Editing a minibinder against a Sphingomonas GAF domain-containing protein

The target is a GAF domain-containing protein from Sphingomonas.

Target sequence: MGQIAYLQRWNALHETIARMQGAGSVEGAIEVVRETARHVTGAEGVTVIRRIGDEVAYIAEDAISPLWTGQQFPIERCISGLAILHNRPIVIPDIEHDARVPLNLYLSTFVRSMAMFPVGTPIPSAAIGAYWRSRHDIDGRSIMLLSALARALGTVLDILPATARARTEPPELRRAG

Starting binder sequence: GEEEEEEAELLRRLASQGRFYASIFEDAAAVARARSSGEDDEEENEELIREFRAVTIRHYAQYVRREIRAFLAR

Co-folded model of the target and the binder:
Amino acid sequence: MGQIAYLQRWNALHETIARMQGAGSVEGAIEVVRETARHVTGAEGVTVIRRIGDEVAYIAEDAISPLWTGQQFPIERCISGLAILHNRPIVIPDIEHDARVPLNLYLSTFVRSMAMFPVGTPIPSAAIGAYWRSRHDIDGRSIMLLSALARALGTVLDILPATARARTEPPELRRAG
Amino acid sequence: GEEEEEEAELLRRLASQGRFYASIFEDAAAVARARSSGEDDEEENEELIREFRAVTIRHYAQYVRREIRAFLAR
């Protein structure tokens, strides 16, 4: 019964959102995504990627086998970078039949299909990737859940840097009284 | 006074959370509609959007209820 399973994932999304809002730091919010996003999206792997200049850094993952955490790539040469540059999600039902895919990075992994969502608006500074071991059309609920997760993370990250900066500023700027 | 300022802050938090949930819903709905490729896809996507809307509204209502209860208990 897909409806009951998807209702549970909609609820899990909102629980994840609440945890992100309470994380208190950028690192904490990203860790909440890493801990929960596979369950929320139904994916077999998830990554969080940050833009650093003209590169992207894979900074967190939770997957059935290793992906690319700790590596950086030119932003124009990877799916996460393309999603960020064009501020558009990219959905790939078959990585071997999409010319955008740098196959040399994917063929040694479990990944055969994926979705990549930019994070941050209007100019994305990050992305969330979701990955499956089978070639298939990724279902609409999974895509909507990933979209919602990416929007939520982007909003929280916008708030967290300002909030964290305010909490660490010298007392005279805080009006501590 | 202090009581009025606390009430105003509560209202600001509720409004901010409402805008947050609305933006999350609107983005997901837009993505689902942009991926529609026919009448069957359109109907399926509208059903998915209705499901998400209902869950989002429920969670916002729960948030509102919790915040009001906490405020009144102070």
């Amino acid at each position: 019964m897909g409806q009951i399973a998807y209702l549970q994932r909609w609820n899990a999304l909102h629980e994840t959102i609440a945890r992100m809002q309470g994380a208190g730091s950028v690192e904490g919010a990203i860790e909440v995504v890493r801990e929960t996003a596979r369950h929320v999206t139904g994916a077999e792997g998830v990554t969080v990627i940050r833009r650093i200049g003209d590169e992207v850094a894979y900074i967190a993952e939770d997957a059935i086998s290793p992906l690319w955490t700790g590596q950086q790539f030119p932003i124009e040469r990877c799916i996460s970078g393309l999603a960020i540059l064009h501020n558009r999600p990219i959905v790939i039902p078959d990585i071997e039949h999409d010319a955008r895919v740098p196959l040399n990075l994917y063929l040694s992994t479990f990944v055969r299909s994926m979705a990549m969502f930019p994070v941050g608006t209007p100019i994305p500074s990050a992305a969330i990737g979701a990955y499956w071991r089978s070639r298939h059309d990724i279902d609409g609920r999974s895509i909507m859940l990933l979209s919602a997760l990416a929007r939520a993370l982007g909003t929280v990250l916008d708030i967290l840097p300002a909030t964290a900066r305010a909490r660490t500023e010298p007392p005279e700027l805080r009006r501590a009284g | 006074g202090e009581e009025e300022e606390e009430e105003a802050e509560l209202l600001r938090r509720l409004a901010s959370q409402g805008r947050f949930y609305a933006s999350i819903f609107e983005d997901a709905a837009a993505v689902a509609r942009a991926r529609s490729s026919g009448e069957d896809d359109e109907e399926e996507n509208e059903e998915l959007i209705r499901e998400f809307r209902a869950v989002t509204i429920r969670h916002y209502a729960q948030y509102v209820r919790r915040e009001i209860r906490a405020f009144l208990a102070r």

All structures and effects described here are computational predictions, and none has been confirmed by experiment.

1. H59Y changes a histidine in the binder's second helix that hydrogen-bonds to target N11 and rests against H14. The edit is predicted to strengthen binding and becomes the running best. Y59 gives up the hydrogen bond but lies across target N11, H14 and E15, so its larger ring probably covers this helix face better.

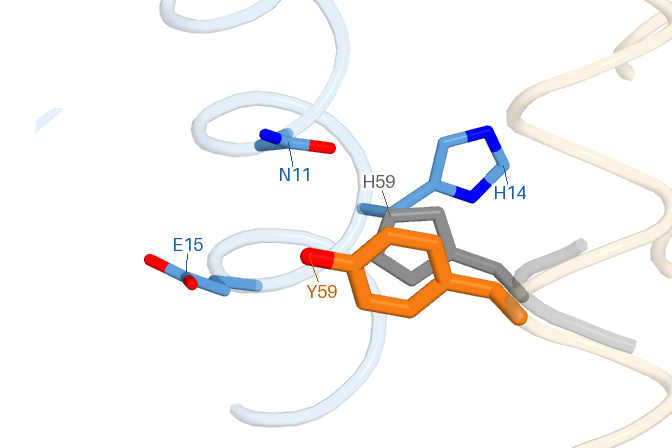
H59Y beside target N11, H14 and E15, with the old side chain gray, the new one orange and target residues blue. The close-ups each come from a single predicted structure, whose polar contacts are dashed; only those that persist from model to model count as bonds in the text.

2. F20L/E51K/R58L alters both binder helices. F20 contacts target I17, Q21, A152 and T155; E51 hydrogen-bonds to W10 and forms a salt bridge with R141; R58 hydrogen-bonds to N11. Predicted binding weakens sharply. The binder shifts, leaving L20 against target R151 and A152, K51 grazing Q3, and L58 without a steady partner. Reversing the charge near R141 may contribute, though no round isolates it.

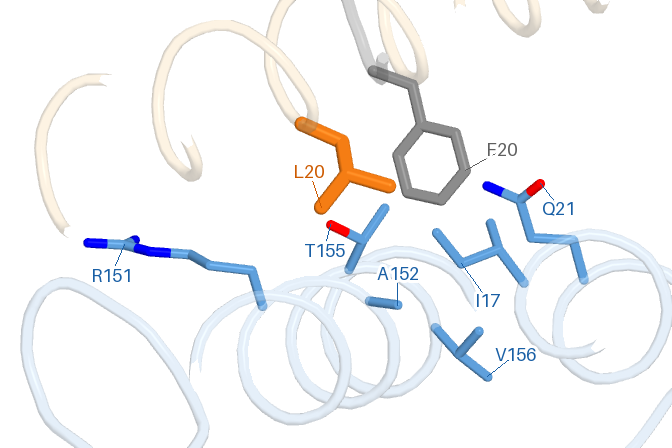
F20L with target I17, Q21, R151, A152 and T155.

3. I24R/A28S/V31A changes three nonpolar residues of the first helix. I24 touches target I17, A148 and A152, A28 touches M144, and V31 touches F117 and S147. The trio is predicted to weaken binding greatly. No reliable bound arrangement emerges, plausibly because charge, polarity and lost bulk together disrupt a hydrophobic face.

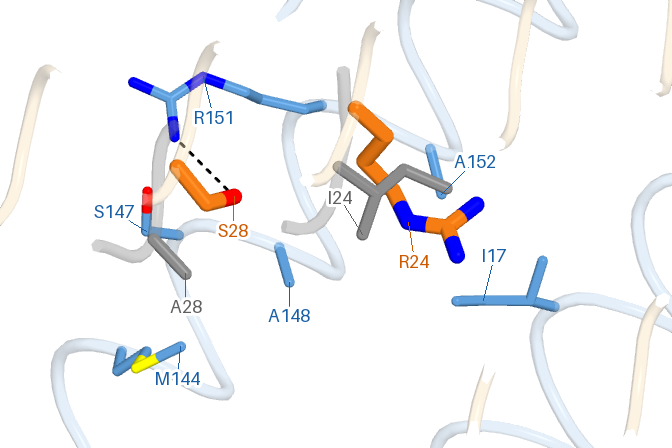
I24R and A28S with target I17, M144, A148 and A152.

4. F20Y/D27A/A28S revisits F20 and A28, which lie against the target's I17/A152 patch and M144 respectively, and changes D27, the salt-bridge partner of target R151. The result is much weaker predicted binding. All three new residues make hydrogen bonds, Y20 and S28 to the target's backbone and A27 through its own backbone to S147. These apparently cannot offset the lost salt bridge and added polarity.

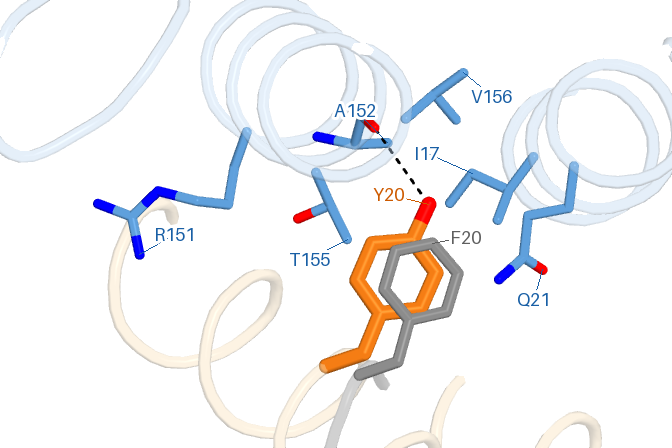
F20Y with target I17, Q21, A152 and T155.

5. T56V replaces a second-helix threonine that touches and hydrogen-bonds to target H14. This single edit is predicted to weaken binding substantially. V56 has no steady target contact, and binder I24, V31 and I49 each lose one. Since valine is nearly threonine's size, the missing hydroxyl is the likely cause.

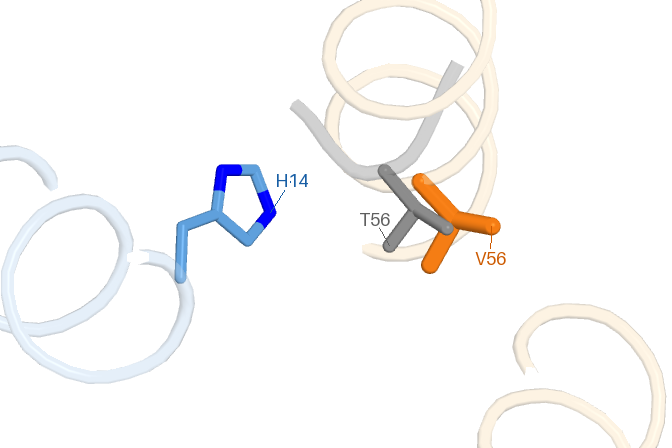
T56V beside target H14.

6. F20Y/R35N/F52Y changes F20 again, along with R35, which meets target V91 and I143, and F52, which nestles among W10, L13, H14, M144 and A148. Binding is predicted to weaken. Y20 loses target A152, Y52 loses A148, and N35 only brushes its neighbors. Hydroxyls may fit these nonpolar sites poorly, but the shorter residue at 35 could also matter.

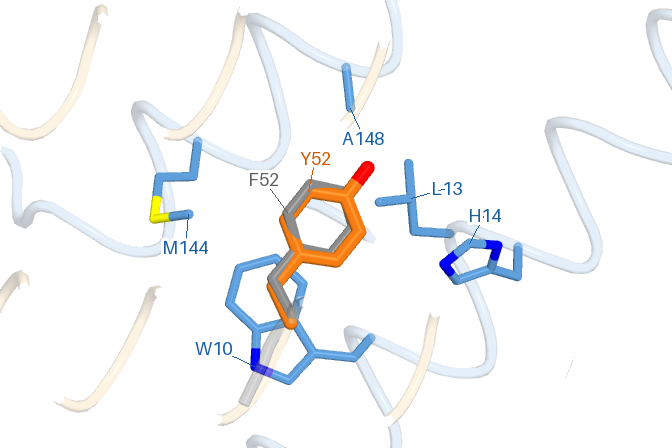
F52Y among target W10, L13, H14, M144 and A148.

7. In V55L/T56V/Y59F, the original V55 touches target W10, T56 hydrogen-bonds to H14, and Y59 covers N11, H14 and E15. The combination is predicted to weaken binding. L55 adds target Y6, V56 meets W10 instead of H14, and F59 trades E15 for W10. Given round 5, T56V is the main suspect.

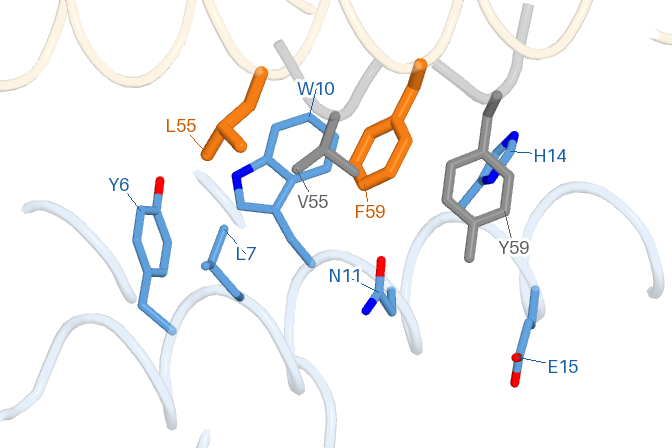
Y59F and V55L with target Y6, W10, N11, H14 and E15.

8. I24V/L48F/F52V redistributes hydrophobic bulk. I24 contacts target I17, A148 and A152; L48 contacts G140, R141 and M144; F52 sits between W10 and M144. Predicted binding is essentially unchanged, so the running best stays. The binder repositions, with F48 against target Q3, Y6 and L7, and both valines against W10. The new contacts may roughly balance those lost.

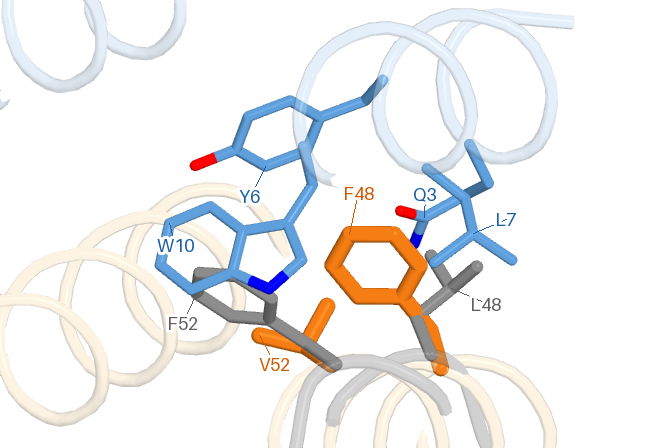
F52V and L48F with target Q3, Y6, L7 and W10, the old binder overlaid on the new pose.

9. V55I/T56A/Y59F returns to the three binder residues that face target W10, H14 and the N11–E15 stretch. Together the edits are predicted to weaken binding severely. I55 reaches target Y6, L7 and W10, A56 touches W10, and F59 covers W10, N11 and H14. Position 56 again loses its hydrogen bond to H14, a plausible shared cause with rounds 5 and 7.

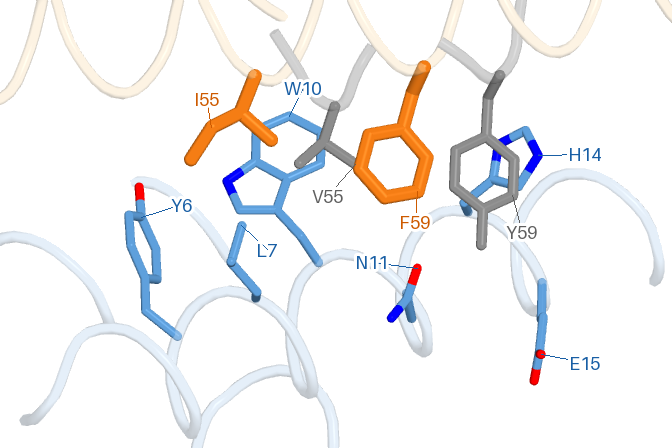
Y59F and V55I with target Y6, L7, W10, N11 and H14.

10. F20L is now tried alone, replacing the ring that spans target I17, Q21, A152 and T155. Predicted binding weakens by a wide margin. L20 retains only T155, while binder I24 loses I17 and V31 loses S147. In this setting, leucine seems unable to fill the space the ring occupied.

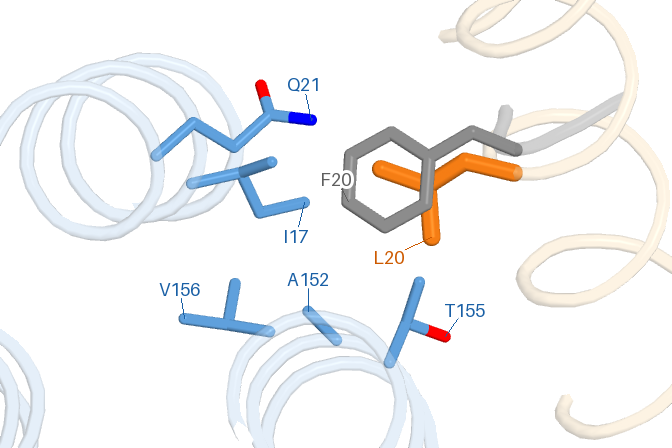
F20L with target I17, Q21, A152 and T155.

11. L48I reshapes the second-helix leucine lying against target G140, R141 and M144. It is predicted to weaken binding greatly. I48 keeps R141 and M144 and loses only G140, which hardly explains so large an effect. Isoleucine's branch near the backbone may suit this helical site less well.

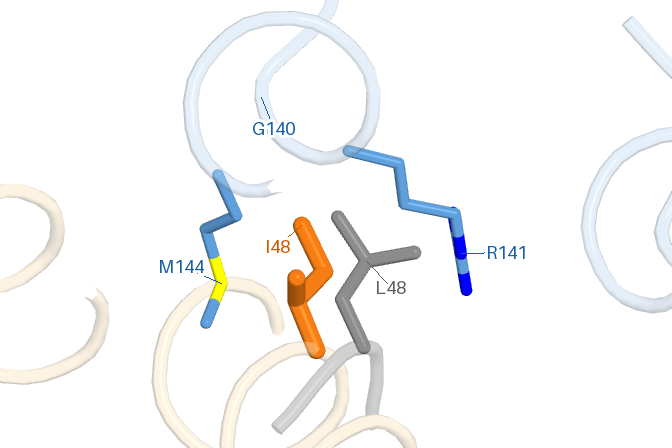
L48I with target G140, R141 and M144.

12. F20L/V31L/V55L puts leucine at three binder sites: F20 on the target's I17/A152 patch, V31 against F117 and S147, and V55 against W10. The set is predicted to strengthen binding, and all three edits join the running best. L20 touches only target A152, but L31 meets F117 and I143, and L55 spans Y6 and W10. Binder Y21 also gains a hydrogen bond to H14, and Y59 reaches W10. Since F20L alone was unfavorable, the longer side chains at 31 and 55 probably compensate or reseat the binder, though neither is tested separately.

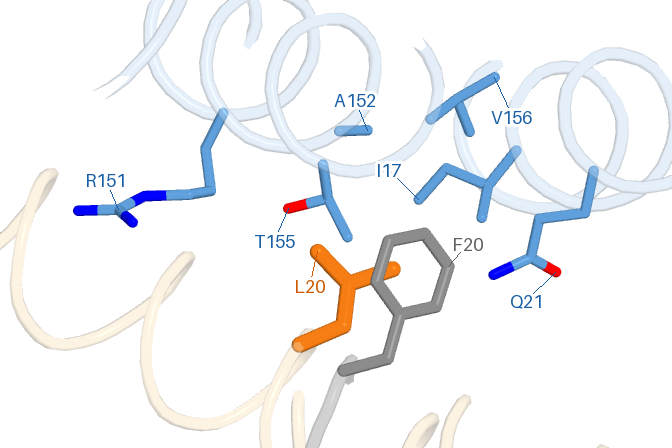
F20L with target I17, Q21, R151, A152 and T155.

13. Y63S shrinks a second-helix tyrosine that only grazes target H14. Predicted binding stays about level, and the edit is not kept. S63 is just as peripheral, suggesting that this position contributes little, although binder R66 now forms a salt bridge with target E15.

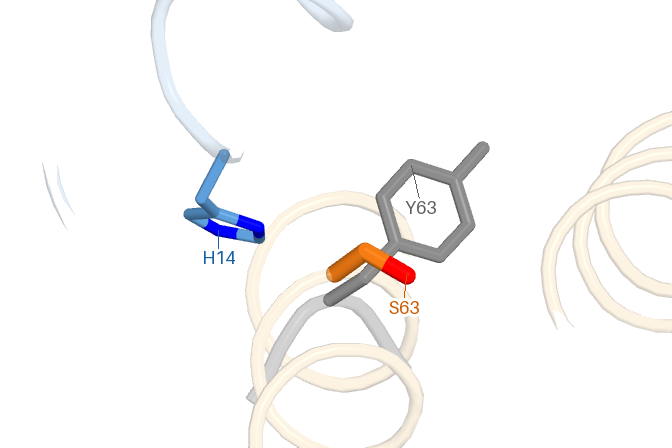
Y63S near target H14.

14. Y59H restores the starting histidine where tyrosine now covers target W10, N11 and H14. The reversal is predicted to weaken binding. H59 keeps W10 and H14 but loses N11, and binder Y21 loses its hydrogen bond to H14. As in round 1, the larger ring appears to fit better.

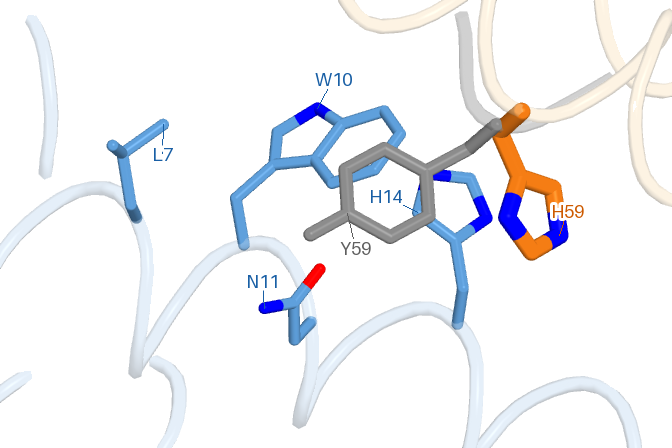
Y59H with target L7, W10, N11 and H14.

15. L31M/L55F/Q62H changes L31, which touches target F117 and I143; L55, which touches Y6 and W10; and Q62, at the fringe of H14. Much weaker binding is predicted. Yet M31 adds target P89, F55 adds L7, and H62 settles against H14. The contacts do not explain the loss, although crowding is possible.

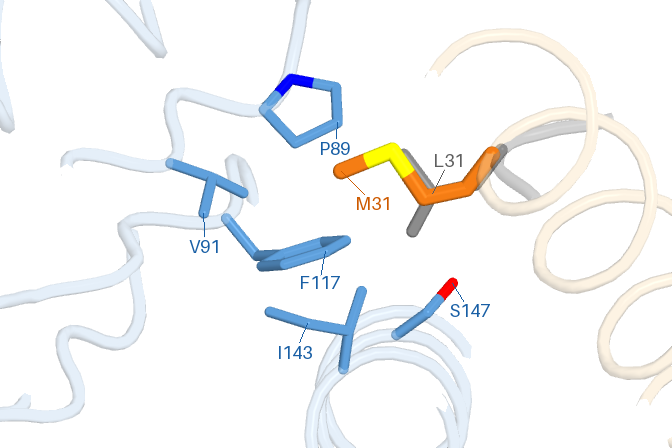
L31M with target P89, V91, F117, I143 and S147.

16. Y21K/R35E/Y59L replaces Y21, hydrogen-bonded to target H14; R35, loosely near V91, I138 and I143; and Y59, spread over W10, N11 and H14. These edits are predicted to weaken binding drastically. The binder's placement becomes uncertain, so no new contacts can be assigned. Removing both rings beside target H14 may be responsible, as may the altered charges.

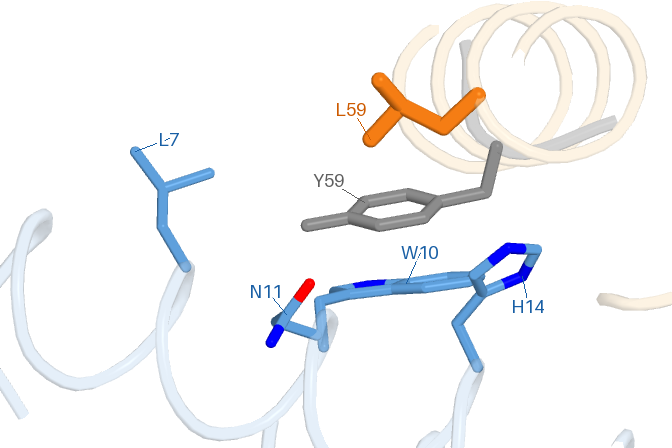
Y59L with target L7, W10, N11 and H14, the variant overlaid on the earlier design's pose.

The best design overall comes from round 12 and carries F20L/V31L/V55L/H59Y. It is predicted to bind far more strongly than the starting binder, with a confidently modelled interface.

Final binder sequence: GEEEEEEAELLRRLASQGRLYASIFEDAAALARARSSGEDDEEENEELIREFRALTIRYYAQYVRREIRAFLAR

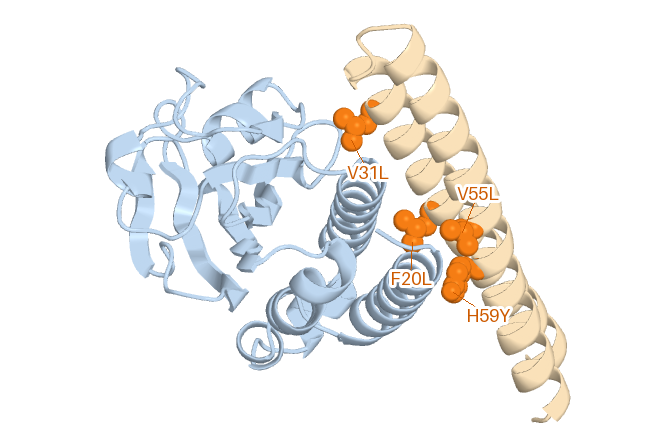
The final complex, with the target pale blue, the binder pale orange and side chains that differ from the start as orange spheres.

Against this target, the predictions favor a hydrophobic center with polar contacts at its edges. On the binder's first helix, nonpolar I24, small A28 and L31 cover target A148, M144 and F117/I143. On the second, F52 sits between target W10 and M144, and L55 covers Y6 and W10. Tyrosine at 59, against target W10, N11 and H14, is the best-supported single gain. Around this center, the favored design keeps binder Q17 and Y21 hydrogen-bonded to target Q21 and H14, and acidic D27 and E51 paired with target R151 and R141.

The predictions argue against valine at 56, isoleucine at 48, and leucine at 20 unless leucines at 31 and 55 accompany it. On the less certain evidence of combined edits, they also discourage adding polarity to the hydrophobic center, removing either salt bridge, and pairing methionine at 31 with phenylalanine at 55.